# An antibody Fv against a rhodanese domain

The target is a rhodanese domain-containing protein from Bacteroidota, possibly a single domain of a longer chain.

Target sequence: MIQQFKQFLGFGSNVDYQELIENGAKVVDVRSREEYASGHAEGSLNIPVNEVPQKIQQIKNLKSPVILCCASGMRASSVMGILKDAGMEVYNAGSWMNV

Starting antibody Fv: VH: EVQLQQSGAELVKPGASVKLSCTASGFSITDWAMHWVKQRPEQGLEWIGRINAKFGSIKYDPKFQGKATITADTSSNTAYLQLSSLTSEDTAVYYCARFLIQGYWGQGTTLTVSS VL: DIVLTQSQKFMSTSVGDRVSVTCKASQNVDGFFAWYQQKPGQSPKALIYSASSRQSGVPDRFTGSGSGTDFTLTISNVQSEDLAEYFCQQQFNLPLTFGGGTKLEIK

The site comprises helical residues between V49 and K60 and between R75 and A86, together with the loop from G87 to E89. Target residues carry no prefix, while H: and L: mark the antibody's heavy and light chains, each numbered sequentially rather than by an antibody scheme. All structures and outcomes here come from computation, not experiment. Each round tests a mutation against the parent, the best design so far.

1. L:F92I, in CDR-L3, leaves predicted affinity about the same. Isoleucine lies against S78 as phenylalanine does, so this contact appears not to need an aromatic ring. The parent keeps L:F92.

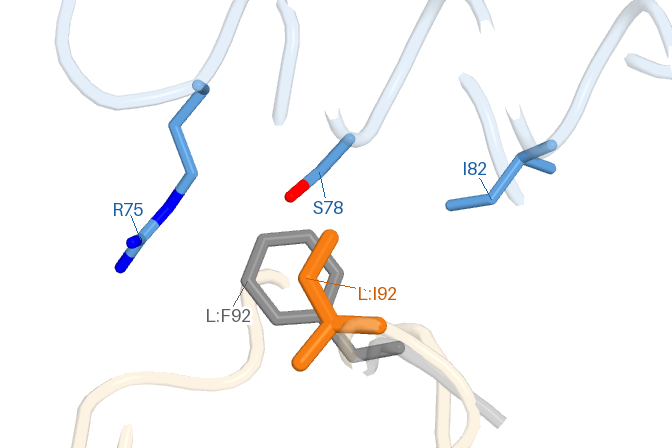
L:F92I near R75, S78 and I82, with the old side chain gray, the new one orange and target residues blue. Only one of the repeated predictions is pictured each time, with dashes for its possible hydrogen bonds; only those that persist from model to model count as bonds in the text.

2. H:N52R, in CDR-H2, is expected to reduce affinity sharply. Asparagine hydrogen-bonds to D85 and the backbone of K84, whereas the mutant cannot be placed reliably on the target. Arginine could in principle pair with D85, but it is probably too long for a spot that suits a short amide.

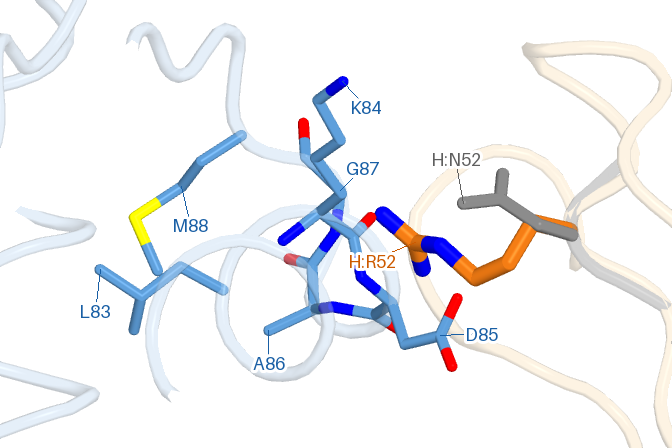
H:N52R overlaid on the parent's pose, with target residues L83 through M88.

3. L:F32Y, in CDR-L1, is computed to be strongly unfavorable. The phenylalanine ring rests on V52, P53 and I82, and with tyrosine no dependable binding mode emerges. The added hydroxyl may crowd this nonpolar patch or be buried without a partner.

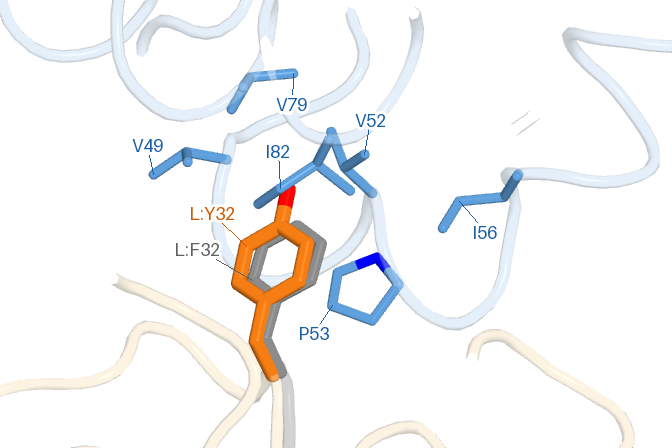
L:F32Y overlaid on the parent's pose, with V49, V52, P53, I56, V79 and I82.

4. With L:S50Y, in CDR-L2, predicted affinity decreases steeply. Serine sits against P53 and Q54, hydrogen-bonding to the backbone of P53 and, through its own backbone, to Q54. The mutant's placement is uncertain, plausibly because so close an approach leaves no room for a ring.

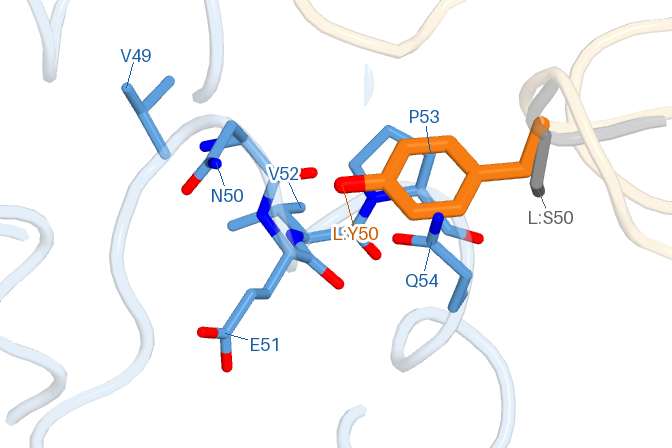
L:S50Y overlaid on the parent's pose, with target residues V49 through Q54.

5. H:Q102E, in CDR-H3, is expected to enhance affinity. Neither glutamine nor glutamate holds a lasting contact with the target, so the contacts do not explain the gain. The new charge might act on loop shape or at long range. The mutant becomes the parent.

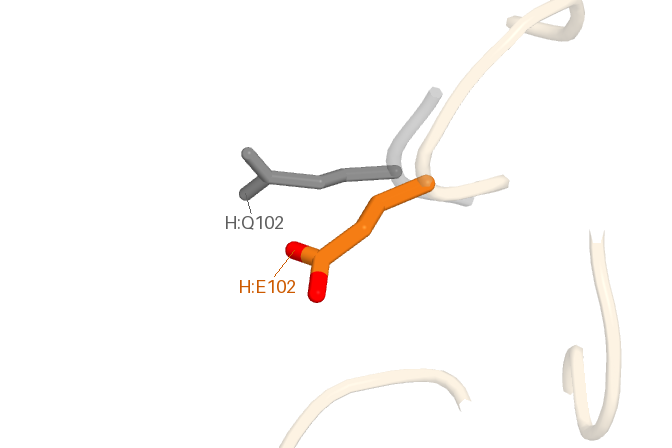
H:Q102E, with no target residue close enough to draw.

6. L:Q91I, in CDR-L3, is predicted to be harmful. Both side chains only graze I82, but H:L100 gives up its contact with D85 and gains one with I56. The cost may therefore be indirect, arising from a shift in the neighboring CDR-H3. L:Q91 stays.

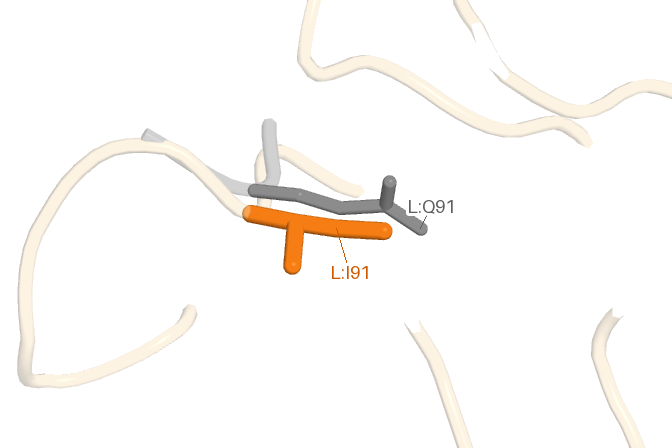
L:Q91I, with no target residue within drawing range.

7. Predicted affinity falls sharply with H:N52F, in CDR-H2. The modelled complex is unreliable, and phenylalanine has no polar group to reproduce asparagine's bonds to D85 and the K84 backbone. Together with round 2, this suggests that the position needs a compact hydrogen-bonding side chain.

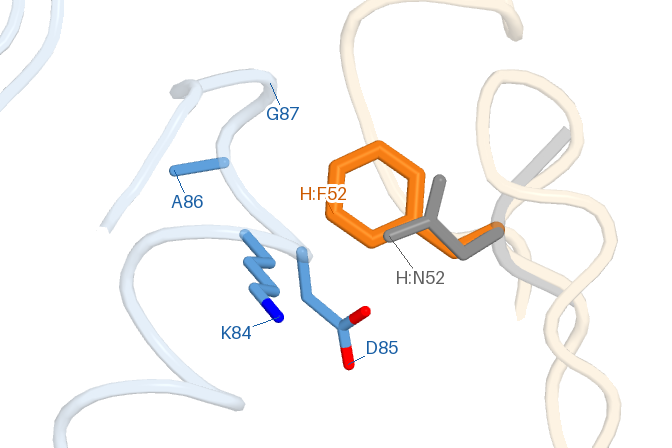
H:N52F overlaid on the parent's pose, with K84, D85, A86 and G87.

8. H:I101Q, in CDR-H3, is computed to be favorable. Isoleucine packs against I56 and Q57. Glutamine lets go of Q57 but retains I56 and adds a hydrogen bond to the P53 backbone, while H:W32 also comes to touch I56. Its methylene groups probably preserve enough packing as its amide satisfies an accessible backbone carbonyl. H:Q101 joins H:E102 in the parent.

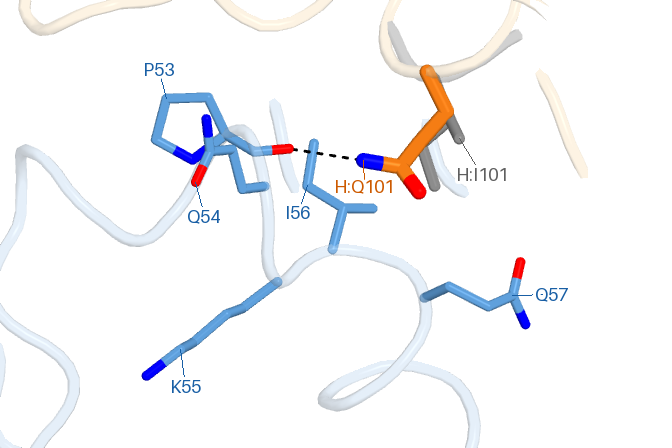
H:I101Q beside P53, Q54, K55, I56 and Q57.

9. H:K54Q, in CDR-H2, is expected to reduce affinity greatly. Lysine lies against G87 and hydrogen-bonds to its backbone, but the glutamine variant has no trustworthy placement. Glutamine can also donate hydrogen bonds, so lysine's reach or positive charge may be what matters.

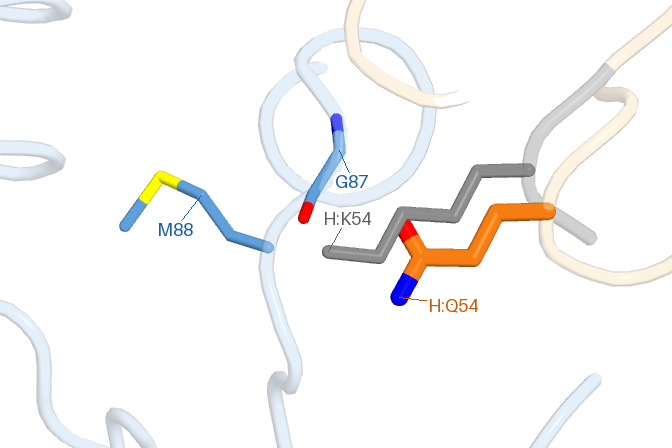
H:K54Q beside G87 and M88.

10. H:D31I, in CDR-H1, is predicted to be very harmful. Aspartate uses its backbone to hydrogen-bond to K60 and to the backbone of G87, and the mutant does not settle convincingly on the target. Although these bonds do not involve the side chain, a nonpolar, β-branched replacement could disturb the loop geometry that supports them.

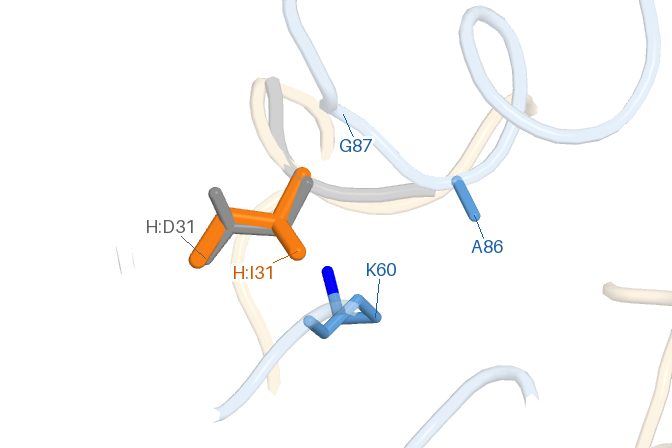
H:D31I overlaid on the parent's pose, with K60, A86 and G87.

11. With L:S50N, in CDR-L2, predicted affinity decreases. Asparagine preserves the hydrogen bonds to P53 and Q54 but no longer packs against Q54, and H:W32 loses touch with I56. Even a modest increase in size seems to loosen the fit, though at less cost than tyrosine. Serine is retained.

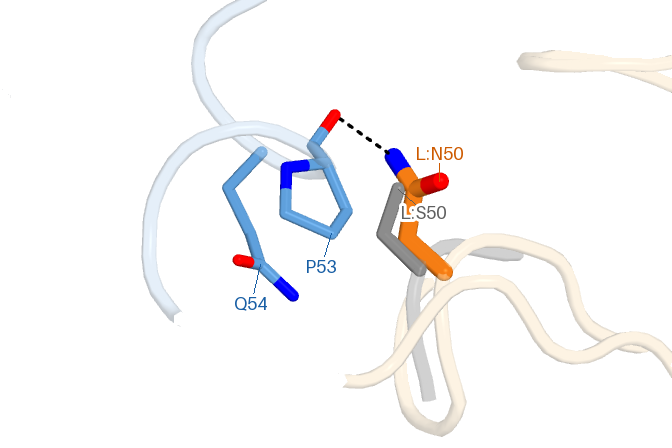
L:S50N beside P53 and Q54.

12. H:R50S, in CDR-H2, is computed to be highly unfavorable. Arginine rests against D85 and forms a salt bridge with it, whereas the mutant's binding mode is left in doubt. Serine is short and neutral, so it probably leaves this carboxylate without its charged partner.

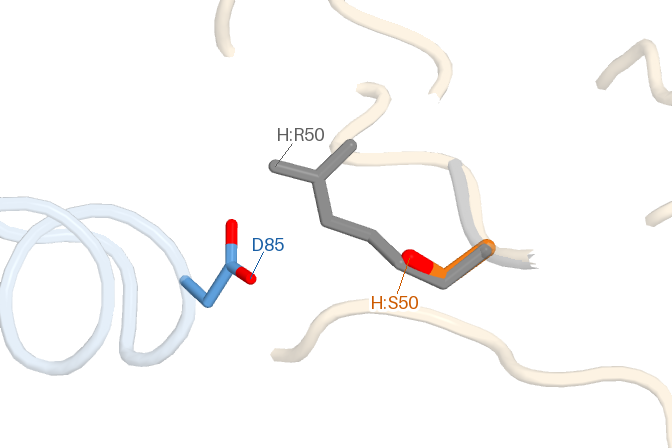
H:R50S overlaid on the parent's pose, with D85.

13. Predicted affinity increases with L:D30Y, in CDR-L1. In the parent, aspartate touches V49 and forms a salt bridge with R75. Tyrosine keeps only the V49 contact. Its ring presumably covers the nonpolar valine well enough to outweigh an ion pair that water may already weaken. L:Y30 is carried forward.

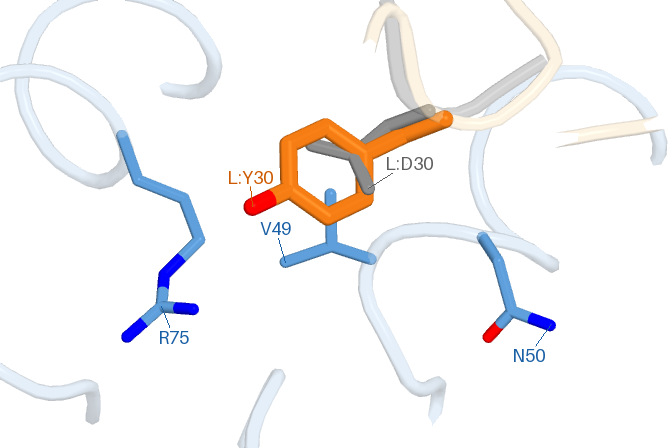
L:D30Y beside V49, N50 and R75.

14. L:N93A, in CDR-L3, is predicted to be harmless, though it brings no gain. Asparagine hydrogen-bonds to S78, which alanine scarcely reaches. The backbone of L:F92 now bonds to S78 instead, which may offset the loss. The parent is unchanged.

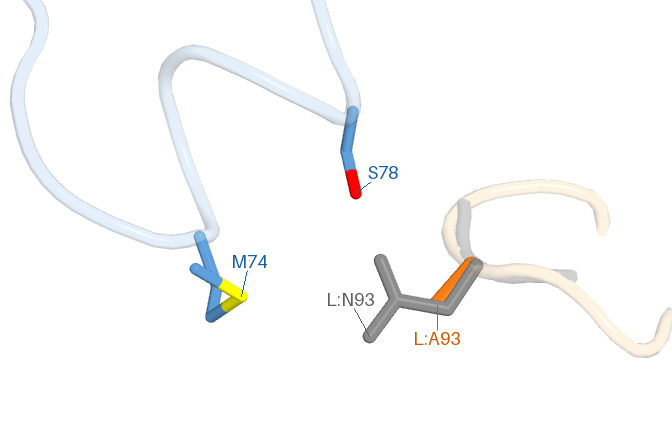
L:N93A near M74 and S78.

15. L:S50R, in CDR-L2, is expected to reduce affinity substantially. Arginine still lies against P53 and Q54 but makes none of serine's hydrogen bonds. L:S52 also loses its bond to Q54 and H:F55 leaves K84, although L:Y30 picks up N50. As with tyrosine and asparagine, excess bulk is the likely cause, here with effects reaching the heavy chain.

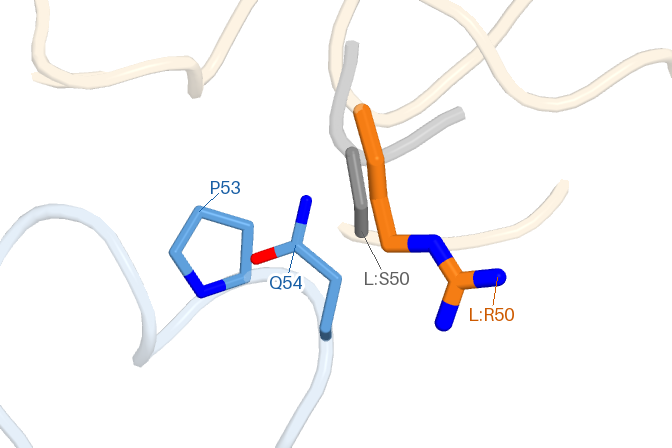
L:S50R beside P53 and Q54.

16. Predicted affinity is essentially unchanged by L:S53L, in CDR-L2. Serine's hydrogen bond to Q54 gives way to leucine packing on the same residue. The exchange appears even, and the parent keeps L:S53.

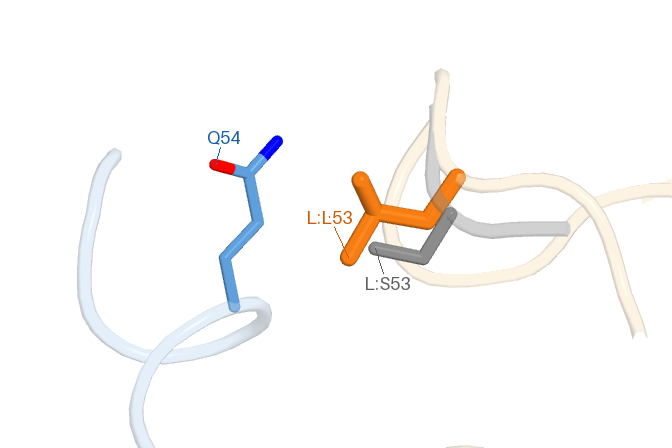
L:S53L beside Q54.

17. H:D31N, in CDR-H1, is computed to be neutral. The backbone bonds to K60 and G87 persist, so the negative charge appears dispensable. Set against round 10, this points to aspartate's shape or polarity as the useful feature. H:D31 remains.

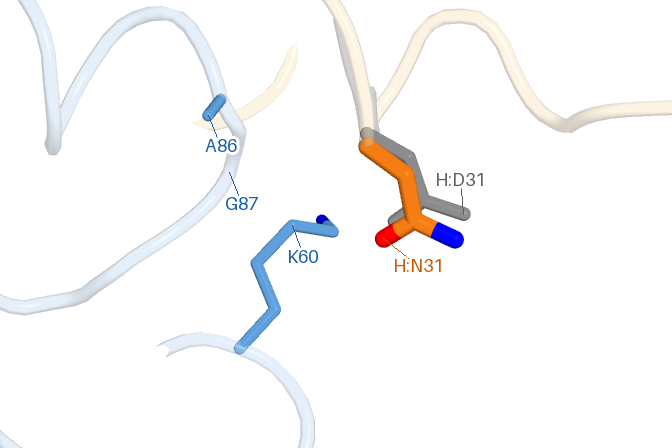
H:D31N near K60, A86 and G87.

18. L:N93L, in CDR-L3, makes little difference to predicted affinity. Leucine trades the hydrogen bond to S78 for packing against M74, and the L:F92 backbone bonds to S78, as it does with alanine. This backbone substitute may explain why the position tolerates both sizes. The mutation is not adopted.

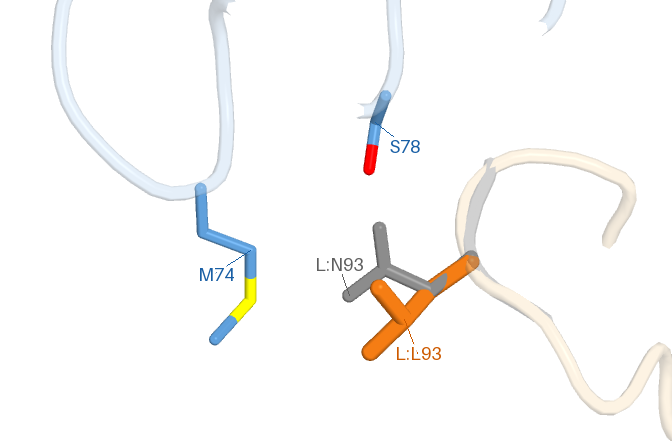
L:N93L near M74 and S78.

The best design carries H:I101Q, H:Q102E and L:D30Y. Its predicted affinity is far higher than that of the starting Fv, and its interface is modelled with confidence.

Final sequence: VH: EVQLQQSGAELVKPGASVKLSCTASGFSITDWAMHWVKQRPEQGLEWIGRINAKFGSIKYDPKFQGKATITADTSSNTAYLQLSSLTSEDTAVYYCARFLQEGYWGQGTTLTVSS VL: DIVLTQSQKFMSTSVGDRVSVTCKASQNVYGFFAWYQQKPGQSPKALIYSASSRQSGVPDRFTGSGSGTDFTLTISNVQSEDLAEYFCQQQFNLPLTFGGGTKLEIK

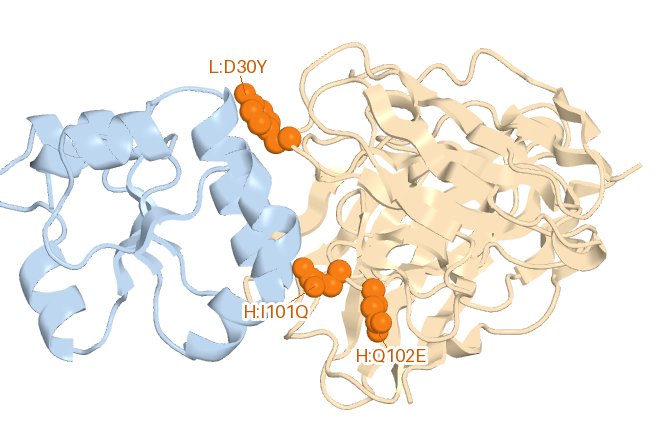
The final complex, with the target pale blue, the antibody pale orange and side chains that differ from the start as orange spheres.

Against this target, the predictions favor precise polar recognition of the stretch from K84 to G87. D85 is best met by the positive charge of H:R50, the compact amide of H:N52 and the backbone of H:A33. G87 pairs with the long, basic H:K54 and the backbone of H:31, where aspartate or asparagine serves. H:W32, H:F55 and H:L100 provide the surrounding packing, though their replacement is untested.

Along the helix bearing P53, the predictions favor a ring without a hydroxyl at L:32, a small serine at L:50, glutamine at H:101 to reach the P53 backbone, and tyrosine over aspartate at L:30 against V49. Glutamate at H:102 and glutamine at L:91 are preferred despite little or no direct contact, while L:53, L:92 and L:93 accept the aliphatic replacements tried. The changes to avoid are added bulk at H:52, L:32 or L:50, loss of the basic side chain at H:50 or H:54, and isoleucine at H:31 or L:91.